An arginine on a helix of the target, a bacterial Sel1 repeat family protein, meets both side chains and backbone of the starting binder, a 126-residue nanobody. All structures and binding outcomes here are computed, and none comes from an assay.

Target sequence: MSGRGALVTNRFGWRWLLAAMMVLLSCPFSSAFADPSSRHQLQALAGQGDANAQWMLGQALLTGSLGETDEAEAVRWLQLAADQGHVLAQRDMGMLYEQGQGVTQDVLEAFFWYSLASRQDSSRARLRRDALAAMLTVEQHEAIAARLKGWRPRK

Starting nanobody: QVQLQESGGGLVAAGGSLRLSCAASGNISDAAFVGWYRQAPGKERELVASITSAGETYYADSVKGRFTISRDNAKNTVYLAMASLKPEDTAVYYCAALFLYDDDDDDYGLDIYFYWGQGTQVTVSS

Here is the predicted structure of the unmutated complex.
Amino acid sequence: MSGRGALVTNRFGWRWLLAAMMVLLSCPFSSAFADPSSRHQLQALAGQGDANAQWMLGQALLTGSLGETDEAEAVRWLQLAADQGHVLAQRDMGMLYEQGQGVTQDVLEAFFWYSLASRQDSSRARLRRDALAAMLTVEQHEAIAARLKGWRPRK
Amino acid sequence: QVQLQESGGGLVAAGGSLRLSCAASGNISDAAFVGWYRQAPGKERELVASITSAGETYYADSVKGRFTISRDNAKNTVYLAMASLKPEDTAVYYCAALFLYDDDDDDYGLDIYFYWGQGTQVTVSS
């Protein structure tokens, strides 16, 4: 099974996508199964610092879509993407800390990552941030606010 | 900016019920959460129950099963229904709301605002 792309859809449209679309799209998430060259390509891009590739690899390690799962390794890749400002990776880091999946559960860390994702209009992250807000003391809120104020995405 | 007004407190016999109301001057559905706190004589203020913007609720162990928090967005009001009251529930009850806003001075910062009501006394006689 491989959903596909570079060639055009019919003879009127095909010529405009010949070179560009062959490589990409359909990502990742679909229950598409591991193609060894696609897996190697994803790992190479993630290793080169591509934030979307890091997020995709982390997701695959959580779901097993490229083979076996590895939650600890998934956290490492998602952390790298989240540090670069990748909104879905930040939301995922919030979820992993909230649930203690691949990391020790930590409501403060979950609140921090959900807060970053919510600034980029992740409505799911905003709802989870608000839910966790009740669990923090005033002092903990102040500490997180201070941490957020100086935070910048890594380049 | 937001004012909170509690009502519904009073004197009640042990085993009785009360319903507290917290009416807000601002849009209460925009709050990250609204909570009921209480402060008994000689004790620190403690969170009793809260409800988040998504409708998730929290209850302190001491009141779980006896108290119910709810929100009526149309009336811009949050309620605390208190049943099976005990003398140890005697306290001043405060409504509080937490608002989280984007920090205008920082791309990722949050401004955090807690608003408090004036409190309403609940006294449970033994």
């Amino acid at each position: 099974m491989s959903g596909r792309g570079a060639l055009v859809t019919n003879r009127f449209g095909w010529r405009w996508l010949l070179a560009a679309m062959m490589v990409l799209l359909s990502c990742p998430f679909s229950s598409a199964f591991a193609d060894p060259s696609s897996r190697h390509q994803l790992q190479a891009l993630a290793g080169q610092g591509d934030a979307n590739a890091q997020w995709m690899l982390g997701q695959a390690l959580l779901t097993g879509s490229l083979g076996e799962t590895d939650e600890a390794e998934a956290v490492r890749w998602l952390q790298l993407a989240a540090d670069q400002g990748h909104v879905l990776a930040q939301r995922d880091m919030g979820m992993l800390y909230e649930q203690g999946q691949g990391v020790t559960q930590d409501v403060l860390e979950a609140f921090f990552w959900y807060s970053l994702a919510s600034r980029q209009d992740s409505s799911r992250a905003r709802l989870r941030r608000d839910a966790l807000a009740a669990m923090l003391t005033v002092e903990q809120h102040e500490a997180i606010a201070a941490r957020l104020k100086g935070w910048r995405p890594r380049k | 900016q937001v004012q909170l007004q509690e009502s519904g407190g009073g004197l009640v016999a042990a085993g009785g019920s009360l319903r507290l109301s917290c009416a807000a001057s601002g849009n209460i559905s925009d709050a990250a959460f609204v909570g009921w706190y209480r402060q008994a004589p000689g004790k620190e203020r403690e969170l009793v129950a809260s409800i988040t913007s998504a409708g998730e609720t929290y209850y302190a162990d001491s009141v779980k099963g006896r108290f119910t928090i709810s929100r009526d967005n149309a009336k811009n009001t949050v309620y605390l229904a208190m049943a099976s009251l005990k003398p140890e529930d005697t306290a001043v009850y405060y409504c509080a709301a937490l608002f989280l806003y984007d920090d205008d001075d920082d791309d990722y910062g949050l401004d955090i605002y807690f608003y408090w009501g004036q409190g309403t006394q609940v006294t449970v006689s033994s």

Numbering is sequential along each chain rather than by an antibody scheme. The arginine is target R119. The binder's acidic CDR3 loop engages it along with target K149 and R152, while CDR1 and CDR2 lie against target residues between R128 and A134. Every replacement is made in the binder and judged against the parent sequence, the best design up to that point.

The A32R/D103G variant is thought to leave the binder far less able to bind. Originally, A32 in CDR1 rests against target D130, and D103 in CDR3 forms a salt bridge with target K149. Glycine cannot keep that bridge and arginine needs much more room than alanine, but without a reliable pose the cause stays uncertain.

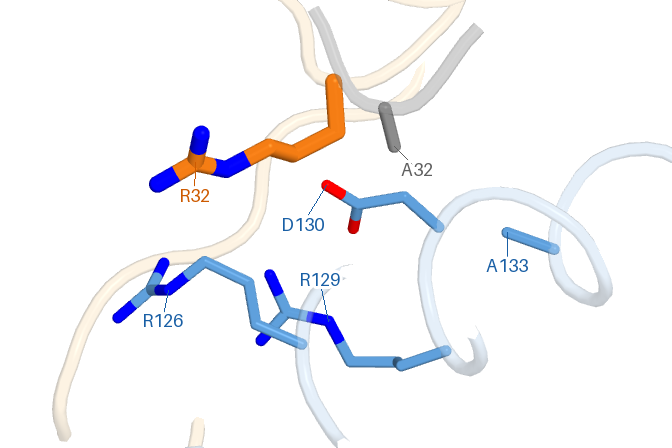
A32R beside target R126, R129, D130 and A133, with the old side chain gray, the new one orange and target residues blue. Throughout, dashed lines are the polar contacts of just the one model drawn; the text follows the consensus of the predictions, so the two can differ.

For F33L/L98F, predicted affinity falls far below that of the parent sequence. F33 in CDR1 normally covers target A133 and A134, and L98 in CDR3 touches target H141. The variant cannot be placed with confidence. Both positions remain hydrophobic, so shape may matter at one or both.

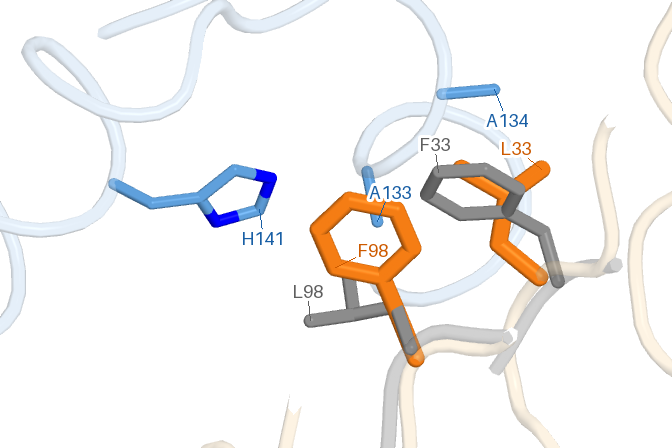
F33L/L98F laid onto the earlier pose, with target A133, A134 and H141.

D103E/D107N, in CDR3, appears inconsequential for predicted binding and is not kept. E103 preserves the salt bridge to target K149 and adds a backbone hydrogen bond to target R119, while N107 retains its own backbone bond to that arginine. Binder D106 loses its contacts, which may offset the gain.

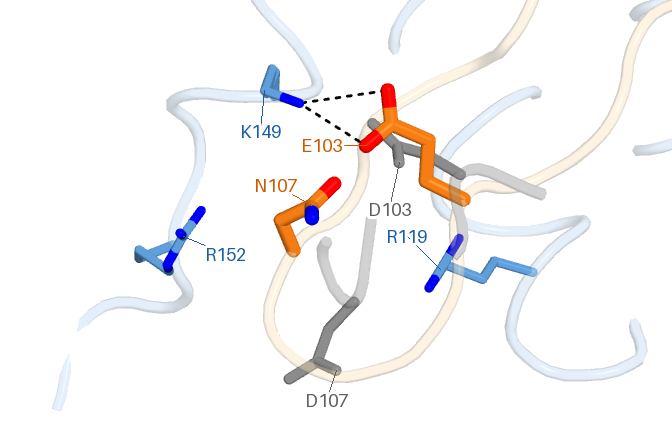
D103E/D107N with target R119, K149 and R152.

In silico, D102Q/Y108V/L110H should lower affinity sharply. These CDR3 replacements remove the charge that pairs D102 with target R119, the ring that Y108 lays against target L116, W151 and P153, and the leucine that meets target L148. No dependable pose emerges, and the effects cannot be separated.

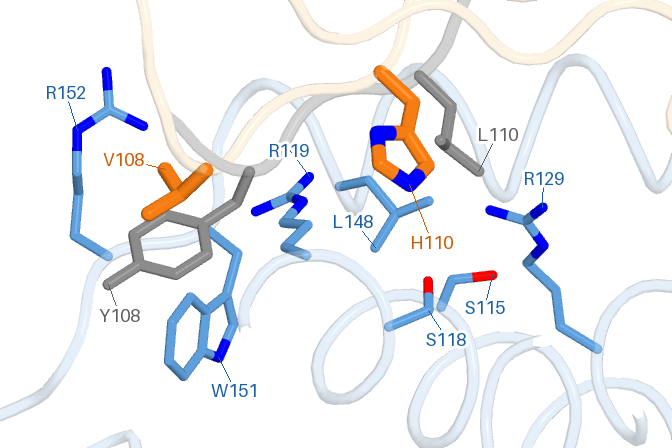
L110H and Y108V with target S115, R119, L148 and W151.

D102A/L110Y makes for a worse binder in the prediction. A102 gives up the salt bridge and only grazes target R119. Y110 adds packing against target S115 and R119 and hydrogen bonds to S118 and the R119 backbone, but binder A32 and L100 lose contact with target D130 and F111, respectively. The larger ring may gain its contacts at a cost elsewhere.

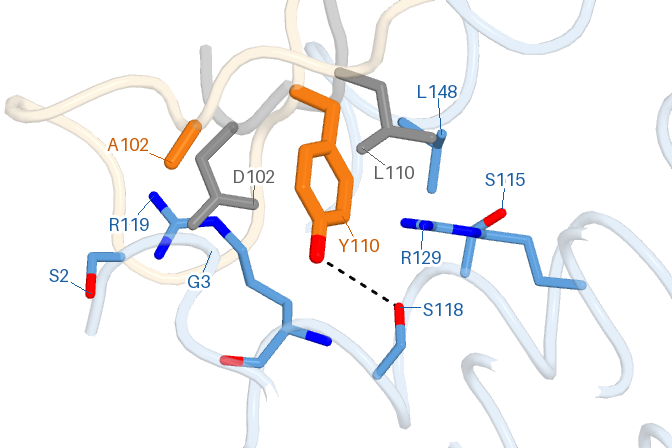
L110Y and D102A with target S115, S118, R119 and L148.

The D102E/D103Y variant is expected to bind less well. The longer E102 trades a salt bridge with target R119 for one with R129 and hydrogen bonds to target S118. Y103 bonds to R119 through its backbone, leaving target K149 to binder D107, and binder D106 disengages. D106 also disengages in the neutral D103E/D107N variant, so that loss alone is an unlikely explanation.

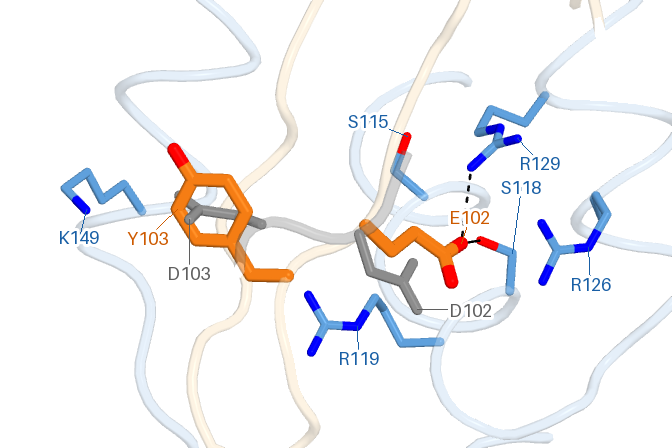
D102E/D103Y with target S118, R119, R129 and K149.

With D107S/Y108W, computed affinity declines, and the pose is too uncertain to interpret. In the parent sequence, D107 bonds to target R119 through its backbone, which serine could also do. Tryptophan may fit poorly where Y108 meets target L116, W151 and P153.

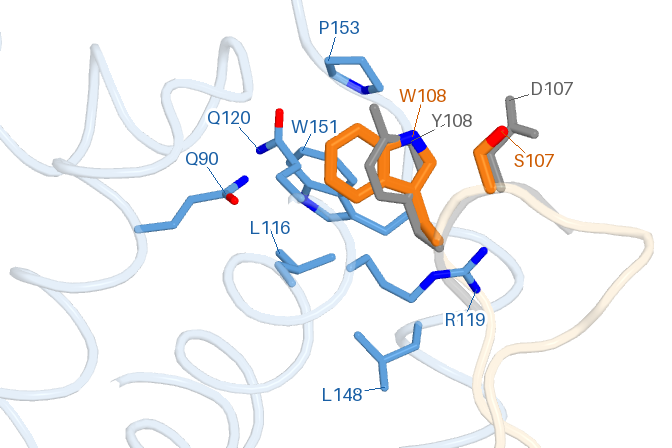
Y108W and D107S with target L116, R119, W151 and P153.

A32I/L110E appears strongly detrimental to modelled binding. It puts a branched side chain where alanine meets target D130 and a charge where leucine meets target L148. Crowding or the cost of burying a carboxylate could be responsible, but there is no trustworthy pose to check.

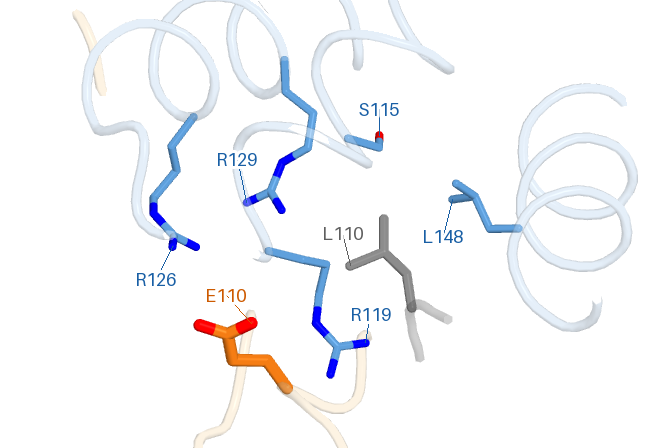
L110E laid onto the earlier pose, with target S115, R119, R129 and L148.

In silico, D102P/F114Y should raise affinity, and it becomes the parent sequence. P102 still lies against target R119, so the salt bridge is evidently dispensable here, and proline may stiffen the loop. Y114, near the end of CDR3, keeps the packing on target V138 and H141 and adds a hydrogen bond to H141. Binder D106 gains a bond to the target G150 backbone.

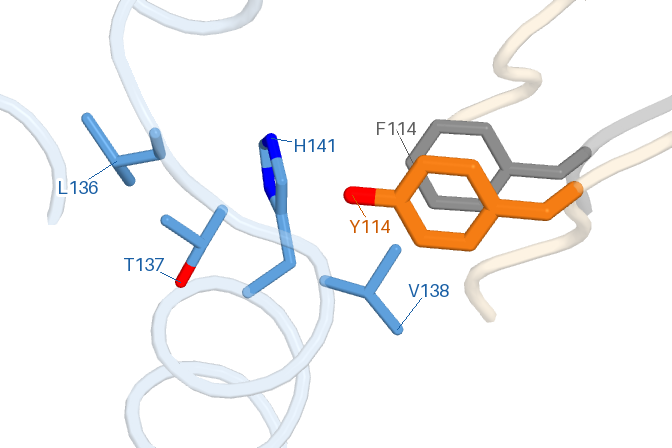
F114Y with target V138 and H141.

Against the target, L110I/Y113K makes for a far better predicted binder and is carried forward. Where leucine touched only target L148, I110 also reaches S115, L116 and R119, and its backbone hydrogen bonds with that of target L148 and K149. Binder F33, Y37 and S50 gain contacts, while P102 and D106 lose some. CDR3 position 113 has no steady contact before or after, which points to isoleucine's fit, though an indirect effect of lysine is possible.

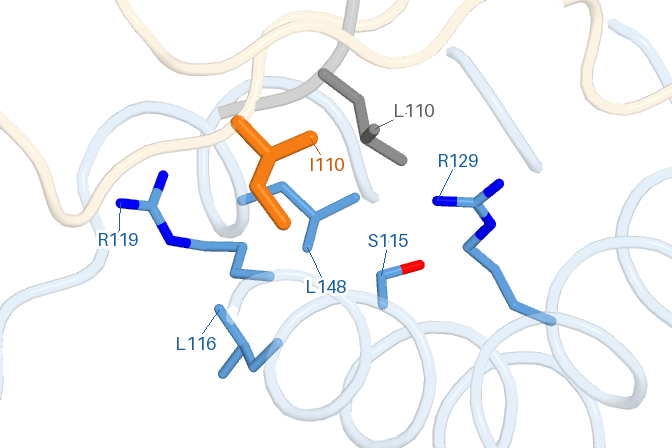
L110I with target S115, L116, R119 and L148.

The D111Y/Y114F variant is thought to leave the binder less able to bind. In CDR3, Y111 scarcely reaches target K149, with which D111 formed a salt bridge. F114 stays against target H141 but loses the hydrogen bond and the contact with V138. Either change could account for the decline.

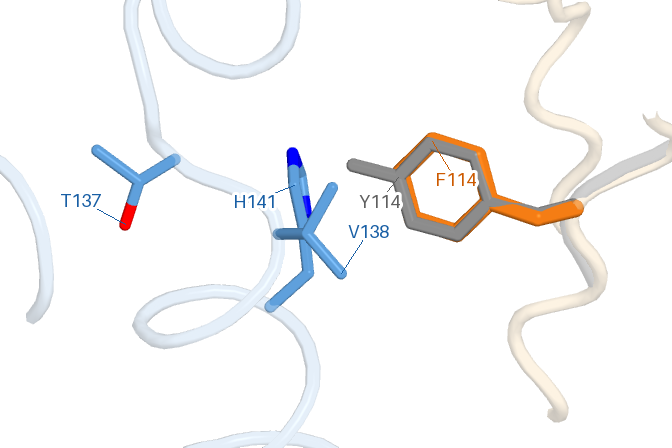
Y114F with target T137, V138 and H141.

For Y58W/I110Y, predicted affinity drops below that of the parent sequence. W58 in CDR2 meets target M135 as tyrosine did. Y110 hydrogen bonds to target S115, S118 and R129, but loses the L116 contact and the backbone pairing with L148 and K149. Tyrosine here again accompanies a decline, suggesting that a compact side chain fits better.

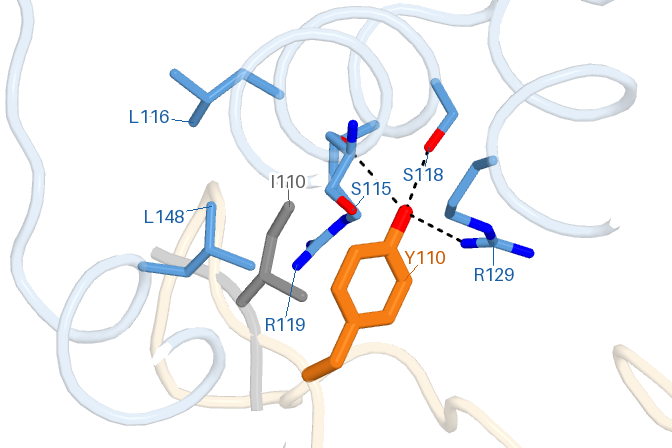
I110Y with target S115, S118, R119, R129 and L148.

Y108N/Y114H appears highly detrimental to computed binding. N108 touches target L116 and bonds to the W151 backbone, but gives up tyrosine's packing across W151, R152 and P153. H114 keeps target V138 and loses H141. Both side chains shrink and become more polar, probably covering less hydrophobic surface.

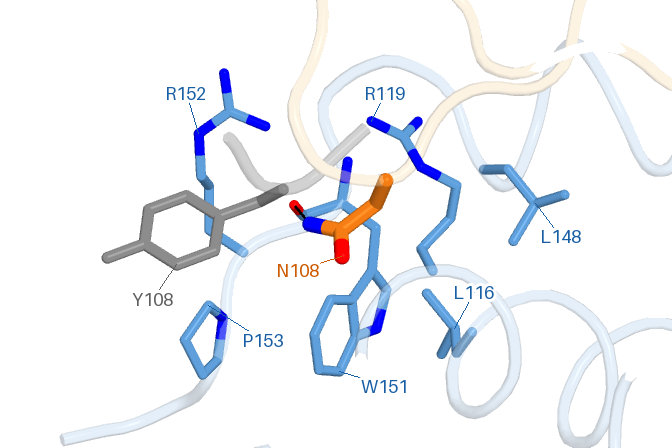
Y108N with target L116, W151, R152 and P153.

In silico, D111K/I112P/Y114W should raise affinity, and all three CDR3 replacements join the parent sequence. The pose shifts. K111 abandons the salt bridge to target K149, P112 meets target H141 and A145 where isoleucine met F111, A145 and L148, and W114 keeps only V138. Binder L47, P102 and D106 gain contacts as F33, Y37 and S50 lose some. These exchanges do not clearly explain the gain.

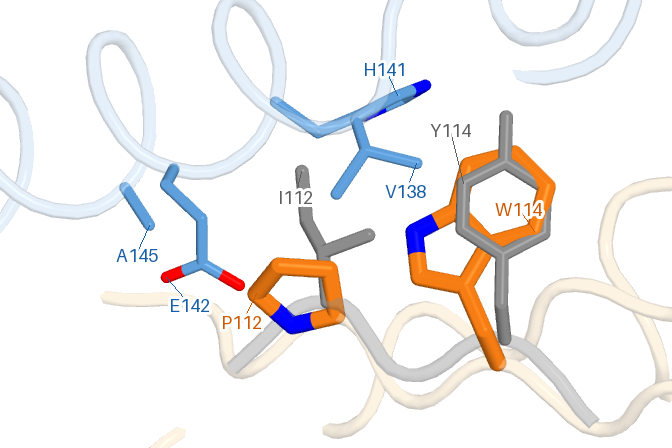
I112P and Y114W with target V138, H141 and A145, the old binder laid onto the new pose.

Y58F/D107S makes for an essentially unchanged binder in the prediction and is not adopted. F58 only brushes target M135, and S107 keeps the backbone bond to target R119. Tolerance of serine here hints that tryptophan caused the D107S/Y108W decline, although the parent sequence differs.

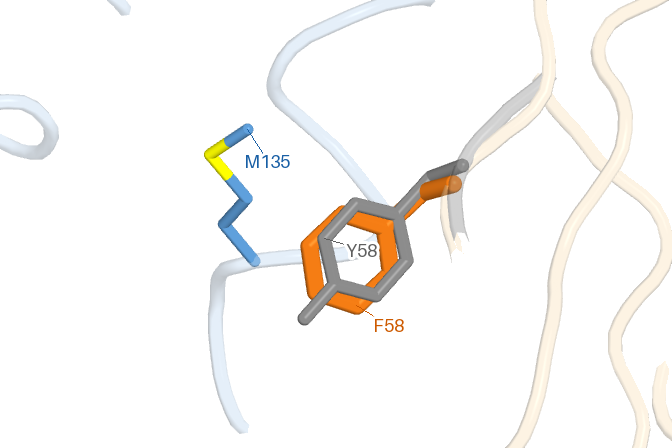
Y58F with target M135.

The D106N/G109W variant is expected to bind about as well, so the parent sequence stands. Both CDR3 positions keep their backbone bonds to target R119. W109 adds packing on target A145, L148 and K149, while N106 loses the salt bridge to R152 and binder D103 loses its bridge to K149. The gains and losses may cancel.

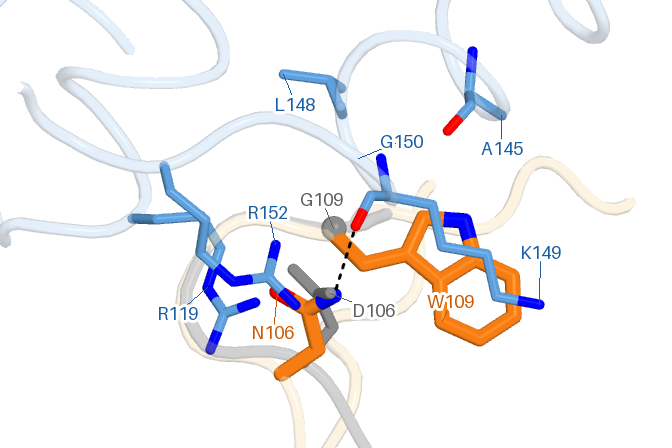
D106N/G109W with target R119, A145, L148, K149 and R152.

With F33Y/E56T/D106Y, predicted affinity declines steeply. Y33 still covers target A133 and A134, but T56 in CDR2 loses the salt bridge to target R128. Y106 loses its links to target G150 and R152, and binder D103 its bridge to K149. The preceding variant tolerates losing the R152 and K149 bridges, so the lost R128 pairing or the added bulk may matter more.

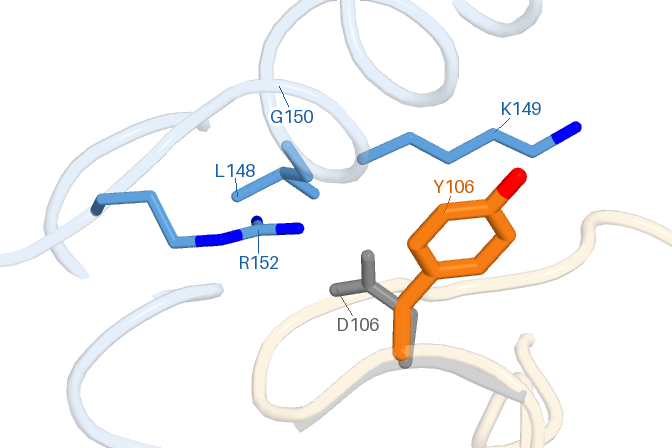
D106Y with target L148, K149, G150 and R152.

The best design overall carries D102P/L110I/D111K/I112P/Y113K/F114W, all in CDR3. It has a confidently modelled interface and is predicted to bind far better than the starting nanobody.

Final nanobody: QVQLQESGGGLVAAGGSLRLSCAASGNISDAAFVGWYRQAPGKERELVASITSAGETYYADSVKGRFTISRDNAKNTVYLAMASLKPEDTAVYYCAALFLYPDDDDDYGIKPKWYWGQGTQVTVSS

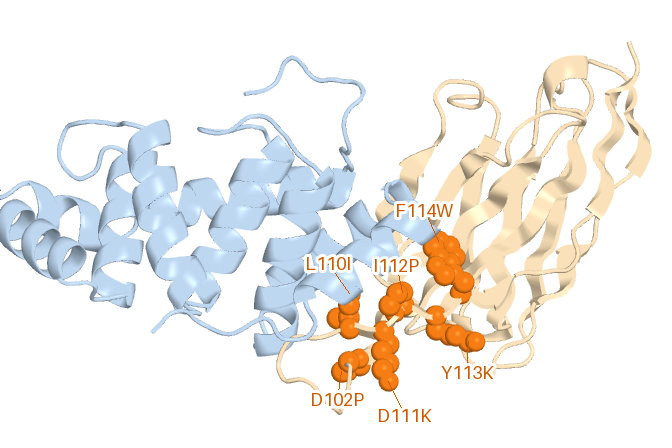
The final complex, with the target pale blue, the binder pale orange and side chains that differ from the start as orange spheres.

The predictions favor a CDR3 that offers backbone hydrogen bonds to target R119 from binder positions 106, 107 and 109, with hydrophobic packing around them. They favor isoleucine at 110 against target L148, tyrosine at 108 against target W151 and P153, and a large aromatic residue at 114 against target V138. Proline suits 102 and 112 in the combinations tried. Binder A32, F33, L98 and L100 complete the packing, while E56, D103 and D106 pair with target R128, K149 and R152, respectively. Acidic side chains appear dispensable at 102, 107 and 111.

The predictions argue against enlarging A32, replacing F33 or Y108, removing the charge of E56, or placing tyrosine, histidine or glutamate at 110. Each of these was tried only alongside other replacements, so the individual warnings remain inferences.